Student: The target is a bacterial ribbon-helix-helix protein of the CopG family: MAPTSTMTIRLPVDILNRLAELARSTDRSKSYLATKAIEEYVVAQEWQIKAIEEAIREAEAPGAVFHDHADVVARMRRKIAAKKE

The starting binder is a nanobody, numbered sequentially rather than by an antibody scheme: QVQLVESGGGSVQAGGSLRLSCAASGQTHDISRFGWFRQAPGKEREGVAALGVLFGFPYYADSVKGRFTVSLDNAKNTVYLQMNSLKPEDTALYYCAALEPALGGPLPESSYDYWGQGTQVTVSA

Backbone model:
């Protein structure tokens, strides 16, 4: 059982009401639905951050040979695009 | 519990395409993410692709980006892996996996709770 803690957030009333309707129609709690949305968001964001960090490490690697700025930028663009697909 | 059954494997020549399917059954409503893994002879099993169920966010290993596409058909509870521009190094036993709690990264196999038995993909030169 993973450890848990509490966070309190303030939502626009319209969004909260729509979340409550989704909770009823899926037979789930509002907290369950919110938790799942936050988990997926966090995992996706961490994935994108990792792709950026890897591109930076490749550009700074010992023995790396860069002929100009355009070459470095092209490598980073390819790396970022590949992670997003 | 959740059962996963892969299908669609086979033999193709390099440059060809295959689409793998993974039918999920049982208590599927709590699944948060599906993953595709592969294991080539003499190598460790590696994550190939994954898909978050709620928002449909896809994850790919560097070796398959631009060639493979993961997708989900909610009506059929079926996850697909479209594999294009196949190479001999893609030859492997391919597994479908599923995860209820959204812990850990998208590609490590230790993140996944449920596994299929695998379907063979062979790519000849």
């Amino acid at each position: 059982m993973a450890p848990t803690s509490t966070m309190t957030i303030r939502l626009p009333v319209d969004i909260l009401n729509r979340l409550a309707e989704l909770a009823r129609s899926t037979d789930r709690s509002k907290s369950y639905l919110a938790t799942k949305a936050i988990e997926e968001y966090v995992v996706a964001q961490e994935w994108q951050i990792k792709a950026i960090e890897e591109a930076i490490r490749e550009a700074e690697a010992p023995g790396a040979v860069f002929h100009d700025h355009a070459d470095v930028v092209a490598r980073m663009r390819r790396k970022i695009a590949a992670k997003k697909e | 519990q959740v059962q996963l059954v892969e299908s669609g494997g086979g033999s193709v020549q390099a440059g060809g395409s295959l689409r793998l399917s993974c039918a999920a059954s049982g208590q599927t409503h709590d699944i948060s993410r599906f993953g595709w893994f592969r294991q080539a002879p003499g190598k460790e099993r590696e994550g190939v692709a994954a898909l978050g169920v709620l928002f449909g966010f896809p994850y790919y290993a560097d070796s398959v980006k631009g060639r493979f596409t993961v997708s989900l058909d909610n009506a059929k509870n079926t996850v697909y892996l479209q594999m294009n521009s196949l190479k001999p190094e893609d030859t492997a036993l391919y597994y479908c996996a599923a995860l209820e709690p959204a812990l850990g990264g998208p590609l490590p196999e230790s993140s996944y709770d449920y596994w299929g038995q695998g379907t063979q993909v062979t790519v000849s030169a």

Where do they meet?

Tutor: Mostly along a helical surface. The binder's CDR2 backbone hydrogen-bonds to target Glu40, with side chains covering Ala37, Val43 and Ala44. CDR3 rests on target Trp47, and CDR1 reaches target Arg28 in a loop. Every structure and outcome here comes from prediction, not measurement. Replaced residues are always the binder's, and the partners they touch are the target's. Each mutant is built on and compared with the incumbent, the best design so far.

Student: Take tyrosine in place of Gly52, tryptophan in place of Tyr59 and leucine in place of Pro106. In CDR2, Gly52 grazes Glu40 and Tyr59 covers Val43, Ala44 and Trp47; CDR3's Pro106 also meets Trp47. What happens?

Tutor: The mutant is computed to be strongly unfavorable, with no reliable binding pose. Added bulk may crowd the helix.

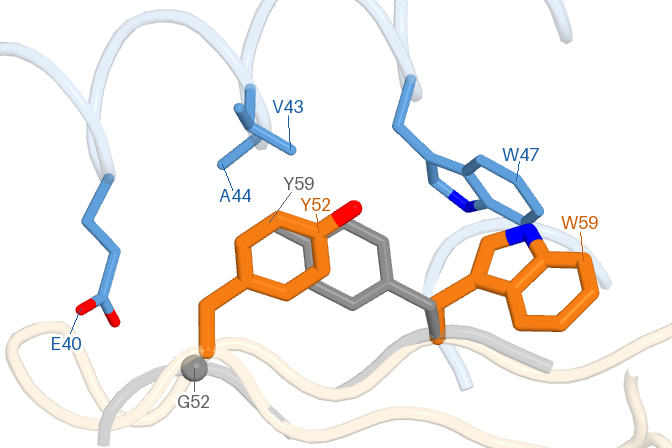
Tryptophan in place of Tyr59 and tyrosine in place of Gly52, overlaid on the earlier pose, with old side chains gray, new ones orange, and target Glu40, Val43, Ala44 and Trp47 blue. Here and below, any dashes link polar atoms that lie close in one sampled model; the discussion ignores those that don't recur across predictions.

Student: What about histidine in place of Leu54 and leucine in place of Phe55? Both CDR2 residues touch Ala37 and bond to Glu40 through their backbones.

Tutor: This pair is computed to be favorable and is carried forward. Binder His54 lies against Lys36, while Leu55 touches Ala37, Glu40 and now Tyr41. The backbone bonds persist, and Phe57 adds another, so the loop probably fits better around Glu40.

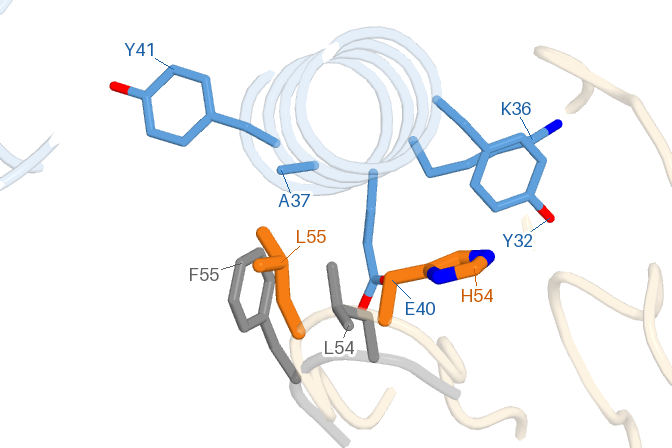
Histidine in place of Leu54 and leucine in place of Phe55, beside target Lys36, Glu40 and Tyr41.

Student: And tyrosine in place of Ser32, leucine in place of Phe57 and glycine in place of Leu103? CDR1's Ser32 brushes Lys36 and Glu40, Phe57 covers Ala44 and Gln48, and CDR3's Leu103 meets Glu39.

Tutor: Together they are computed to be unfavorable. The new tyrosine engages Glu39 and Glu40, but positions 57 and 103 lose their packing, which may outweigh that gain.

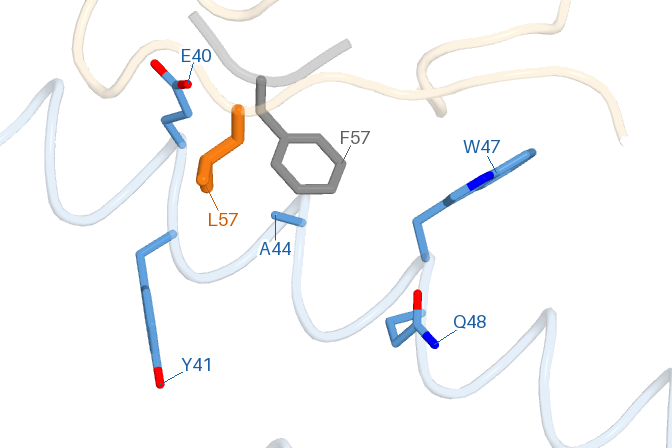
Leucine in place of Phe57, near target Glu40, Ala44 and Gln48.

Student: Suppose we have isoleucine in place of Leu55, leucine in place of Gly56 and glutamine in place of Gly104? The first two positions bond to Glu40; Gly104 skims Val43.

Tutor: That is computed to be very unfavorable, and the binder's placement becomes uncertain. Branching at 55 or losing a flexible glycine could distort the loops.

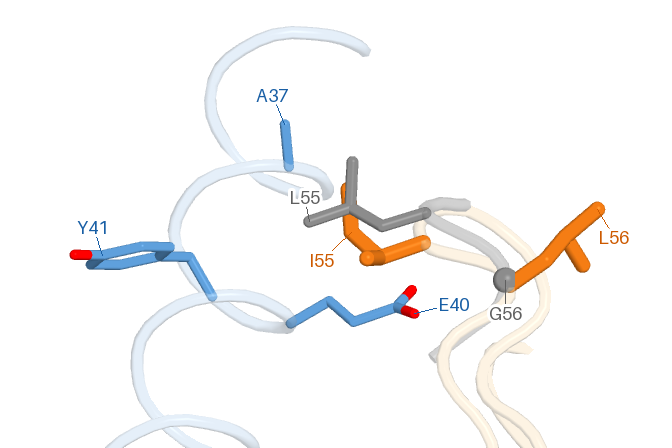
Isoleucine in place of Leu55 and leucine in place of Gly56, overlaid near target Ala37, Glu40 and Tyr41.

Student: How about arginine in place of Val53, which grazes Glu40, and asparagine in place of Leu55, which sits against Ala37 and Tyr41?

Tutor: The effect is computed to be strongly unfavorable, leaving no dependable pose. Polar asparagine may suit that hydrophobic patch poorly, or arginine may not fit.

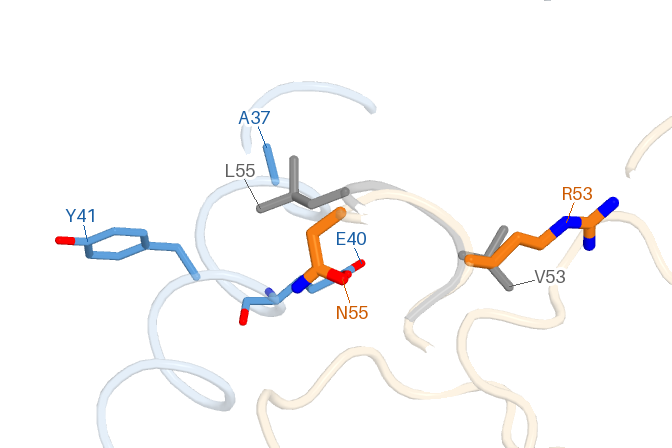
Asparagine in place of Leu55 and arginine in place of Val53, overlaid near target Ala37, Glu40 and Tyr41.

Student: Neither Pro58 nor Gly105 makes a lasting contact. What of threonine in place of Pro58 and glutamate in place of Gly105?

Tutor: Computed to be favorable, this mutant becomes the incumbent. Glu105 in CDR3 forms a salt bridge with Lys50, and neighboring Pro106 gains Val43. The charge pair is a plausible reason, though Thr58, still off the target, could help indirectly.

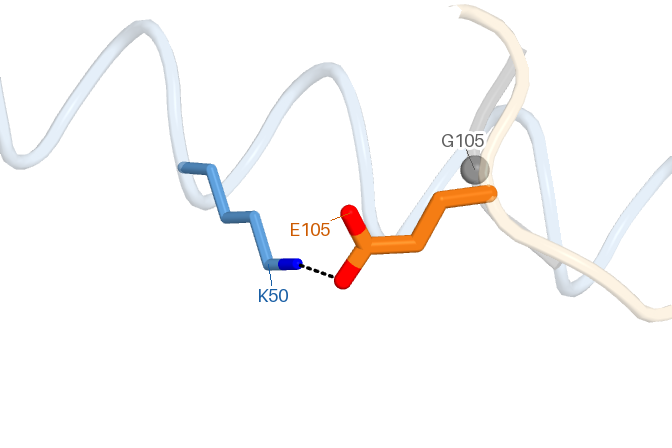
Glutamate in place of Gly105, with target Lys50.

Student: Consider tyrosine in place of His29, histidine in place of Arg33 and tryptophan in place of His54. His29's backbone bonds to Arg28, Arg33 brushes Val43, and His54 leans on Lys36. How does that fare?

Tutor: It is computed to be unfavorable. The tryptophan spreads onto target Tyr32 and Leu33, but Tyr29 trades the Arg28 hydrogen bond for packing. Wider contact apparently need not mean a better fit.

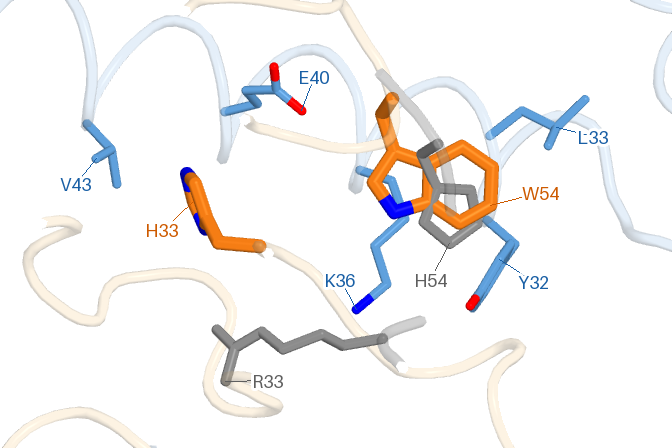
Tryptophan in place of His54 and histidine in place of Arg33, near target Tyr32, Leu33, Lys36 and Val43.

Student: What about threonine in place of Asp30, CDR1's salt-bridge partner for Arg28, with phenylalanine in place of Leu55 on the Ala37 patch?

Tutor: The combination is computed to be sharply unfavorable, with no trustworthy pose. It removes a charge pair and reverses an earlier replacement. The starting design accommodates Phe55, so that residue alone is an unlikely explanation.

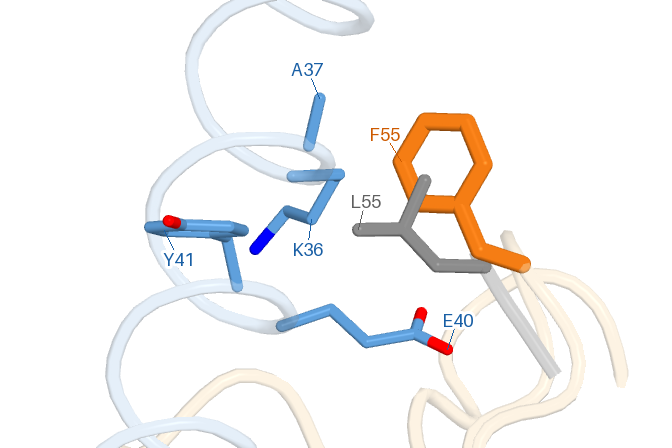
Phenylalanine in place of Leu55, beside target Ala37, Glu40 and Tyr41.

Student: And serine in place of Leu55 on that patch, plus phenylalanine in place of Leu103, against Glu39?

Tutor: These too are computed to be very unfavorable, and no clear pose emerges. Serine may be too small and polar to cover the patch, though phenylalanine could also interfere.

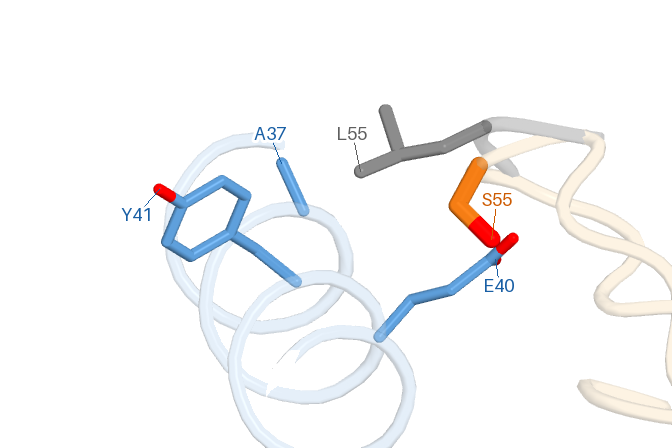
Serine in place of Leu55, overlaid near target Ala37, Glu40 and Tyr41.

Student: What follows from leucine in place of Phe57, glycine in place of Tyr59 and phenylalanine in place of Leu103? The old side chains collectively cover Glu39, Glu40, Ala44 and Trp47.

Tutor: The result is computed to be strongly unfavorable, without a settled pose. Stripping two aromatic rings from CDR2 probably removes too much packing.

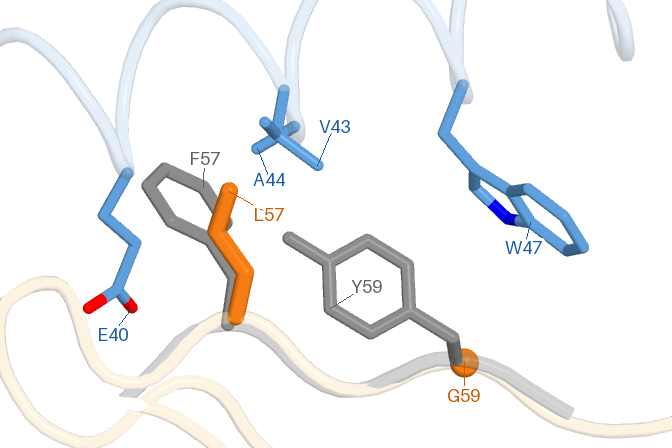
Leucine in place of Phe57 and glycine in place of Tyr59, overlaid near target Glu40, Ala44 and Trp47.

Student: Then tyrosine in place of Ser32, phenylalanine in place of Gly52 and alanine in place of Pro106? The first two positions graze Glu40; Pro106 rests on Val43 and Trp47.

Tutor: This set is computed to be markedly unfavorable, and its contacts are uncertain. An earlier mutant keeps a pose with that tyrosine, so crowding at 52 or losing the proline seems likelier.

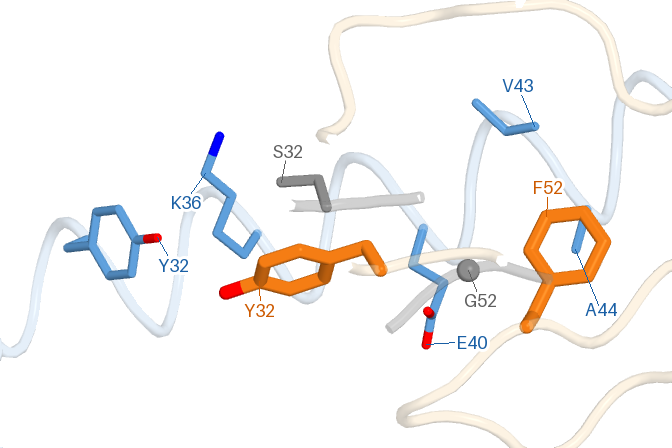
Tyrosine in place of Ser32 and phenylalanine in place of Gly52, near target Lys36 and Glu40.

Student: How about threonine in place of Val53, isoleucine in place of Leu103 and serine in place of Pro108? Val53 skims Glu40, Leu103 meets Glu39, and Pro108 has no regular partner.

Tutor: The trio is computed to be favorable, and all are kept. Their contacts stay as before, while Tyr59 regains Val43. The contacts do little to explain the gain.

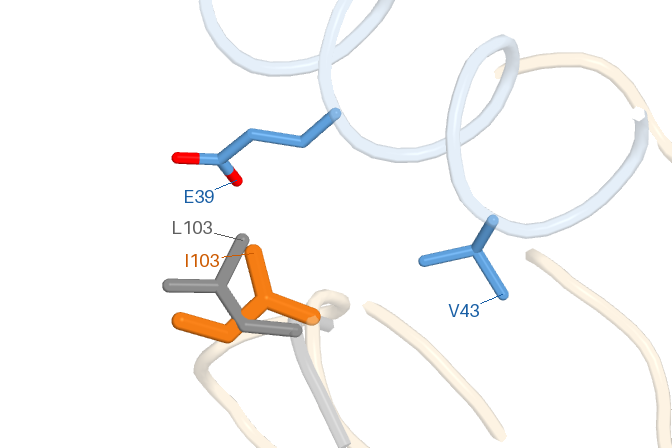
Isoleucine in place of Leu103, beside target Glu39 and Val43.

Student: What of tryptophan in place of Arg33, methionine in place of Gly104 and arginine in place of Pro106? All border Val43, with the proline also on Trp47.

Tutor: That mutant is computed to be heavily unfavorable and cannot be placed reliably. Larger side chains may overfill the space around Val43.

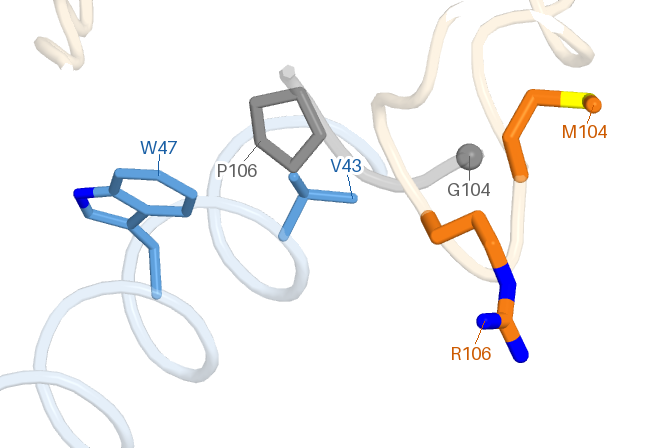
Arginine in place of Pro106 and methionine in place of Gly104, overlaid near target Val43 and Trp47.

Student: And lysine in place of Asp30, which pairs with Arg28, alongside tyrosine in place of Phe57, which covers Glu40 and Ala44?

Tutor: They are computed to be unfavorable. Tyr57 preserves those contacts, but Lys30 finds no stable partner and Tyr59 loses Val43. Putting a positive charge near Arg28 is the likely cost.

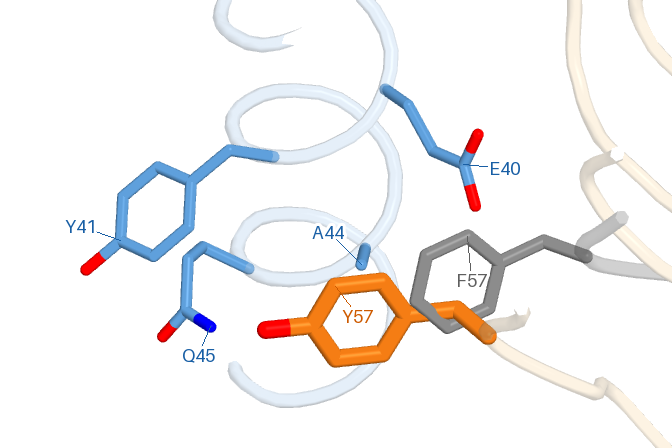
Tyrosine in place of Phe57, beside target Glu40 and Ala44.

Student: Leu55 still touches Ala37, Glu40 and Tyr41, and Tyr59 spans Val43, Ala44 and Trp47. What about aspartate in place of Leu55 and methionine in place of Tyr59?

Tutor: The pair is computed to be very unfavorable, with no convincing pose. Aspartate may repel Glu40, and methionine lacks the ring's broad packing surface.

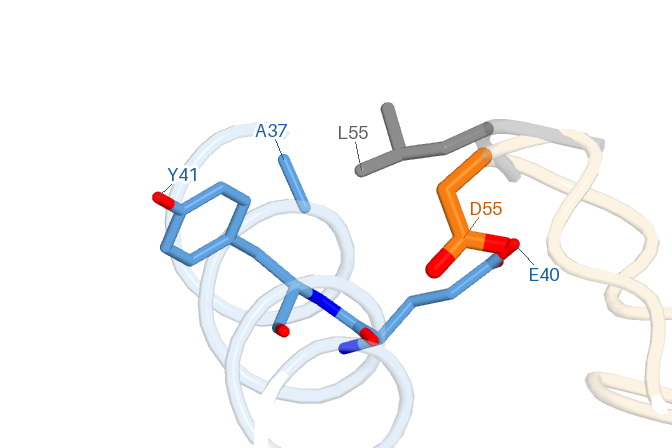
Aspartate in place of Leu55, overlaid near target Ala37, Glu40 and Tyr41.

Student: Suppose we have serine in place of Phe57, valine in place of Leu99 and threonine in place of Pro101? Phe57 lies on Glu40 and Ala44; the two CDR3 residues lack persistent contacts.

Tutor: This is computed to be favorable, giving a new incumbent. Ser57 gives up Ala44 but adds a hydrogen bond to Glu40 alongside its backbone bond, and Thr101 brushes Lys36. The extra bond may compensate for the ring, though the CDR3 replacements could contribute.

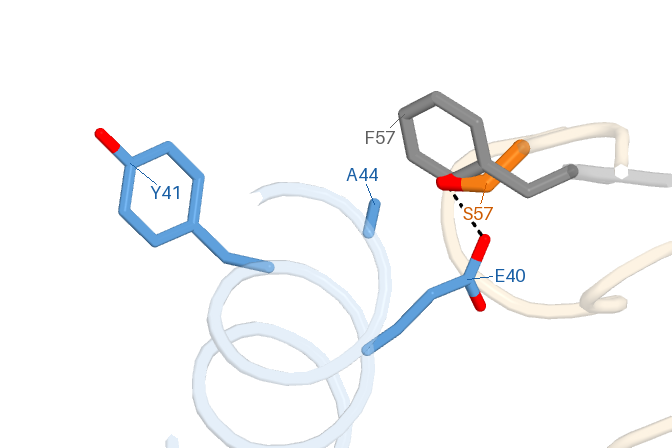
Serine in place of Phe57, near target Glu40, Tyr41 and Ala44.

Student: What about glutamine in place of Asp30, opposite Arg28, and proline in place of Thr53, which grazes Glu40?

Tutor: These are computed to be strongly unfavorable, leaving the pose unresolved. The Lys30 mutant keeps a pose without the salt bridge, so proline may be distorting CDR2.

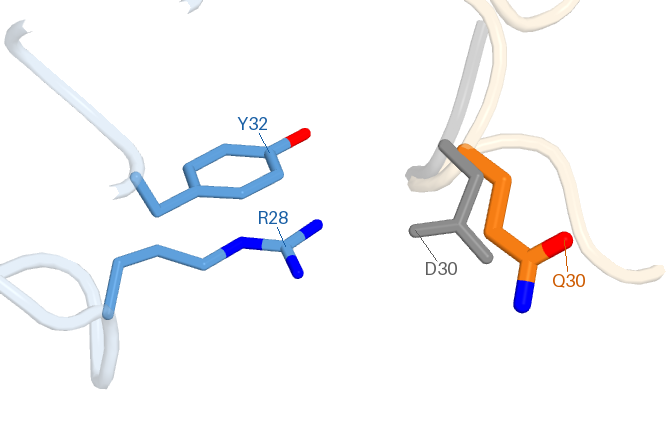
Glutamine in place of Asp30, overlaid near target Arg28 and Tyr32.

Student: And methionine in place of Arg33, lightly touching Val43, with arginine in place of Ser57, bonded to Glu40?

Tutor: The change is computed to be unfavorable. Met33 still skims Val43, and Arg57 reaches Ala44 but lacks serine's side-chain bond to Glu40, which may explain the decline.

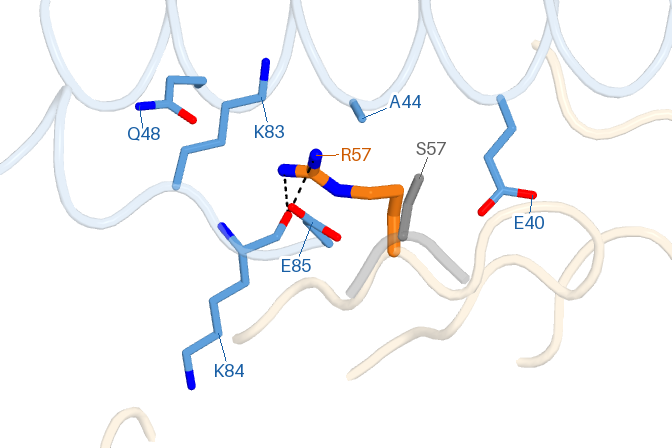
Arginine in place of Ser57, near target Glu40, Ala44 and Gln48.

Student: How about aspartate in place of His29 and glutamate in place of Asp30, both partners of Arg28?

Tutor: That is computed to be about neutral, so the incumbent stays. Both acids form salt bridges with Arg28, suggesting that a second adds little.

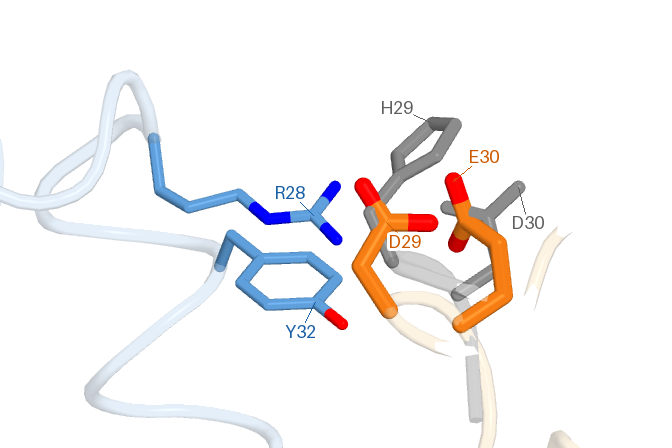
Aspartate in place of His29 and glutamate in place of Asp30, beside target Arg28 and Tyr32.

Student: Which design is best overall?

Tutor: This one, computed to be far more favorable than the start, with a confidently predicted interface: QVQLVESGGGSVQAGGSLRLSCAASGQTHDISRFGWFRQAPGKEREGVAALGTHLGSTYYADSVKGRFTVSLDNAKNTVYLQMNSLKPEDTALYYCAAVETAIGEPLSESSYDYWGQGTQVTVSA

It carries Thr53, His54, Leu55, Ser57 and Thr58 in CDR2, and Val99, Thr101, Ile103, Glu105 and Ser108 in CDR3. Its framework also meets the target, including salt bridges from binder Asp62 to Lys79 and Lys83.

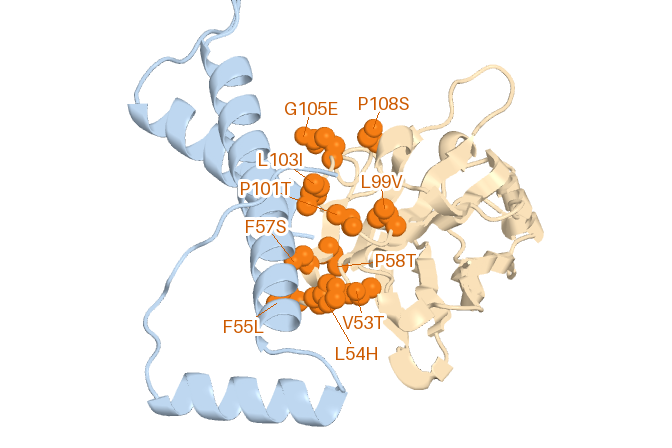
The final complex, with the target pale blue, the binder pale orange and side chains differing from the start as orange spheres.

Student: So what does this target want from a binder?

Tutor: The predictions favor a CDR2 whose backbone at 54 to 57 hydrogen-bonds to target Glu40, supported by serine at 57. They favor histidine at 54 against Lys36, leucine at 55 over Ala37 and Tyr41, and an aliphatic residue at 103 beside Glu39. Binder Tyr59, Pro106 and Leu107 cover the hydrophobic surface around Trp47, while acids at 30 and 105 pair with Arg28 and Lys50.

They disfavor mutants with polar residues at 55, bulk at glycines 52, 56 and 104, no acid at 30, or loss of Tyr59 or Pro106. Because the replacements always come in groups, each single-position preference remains an inference.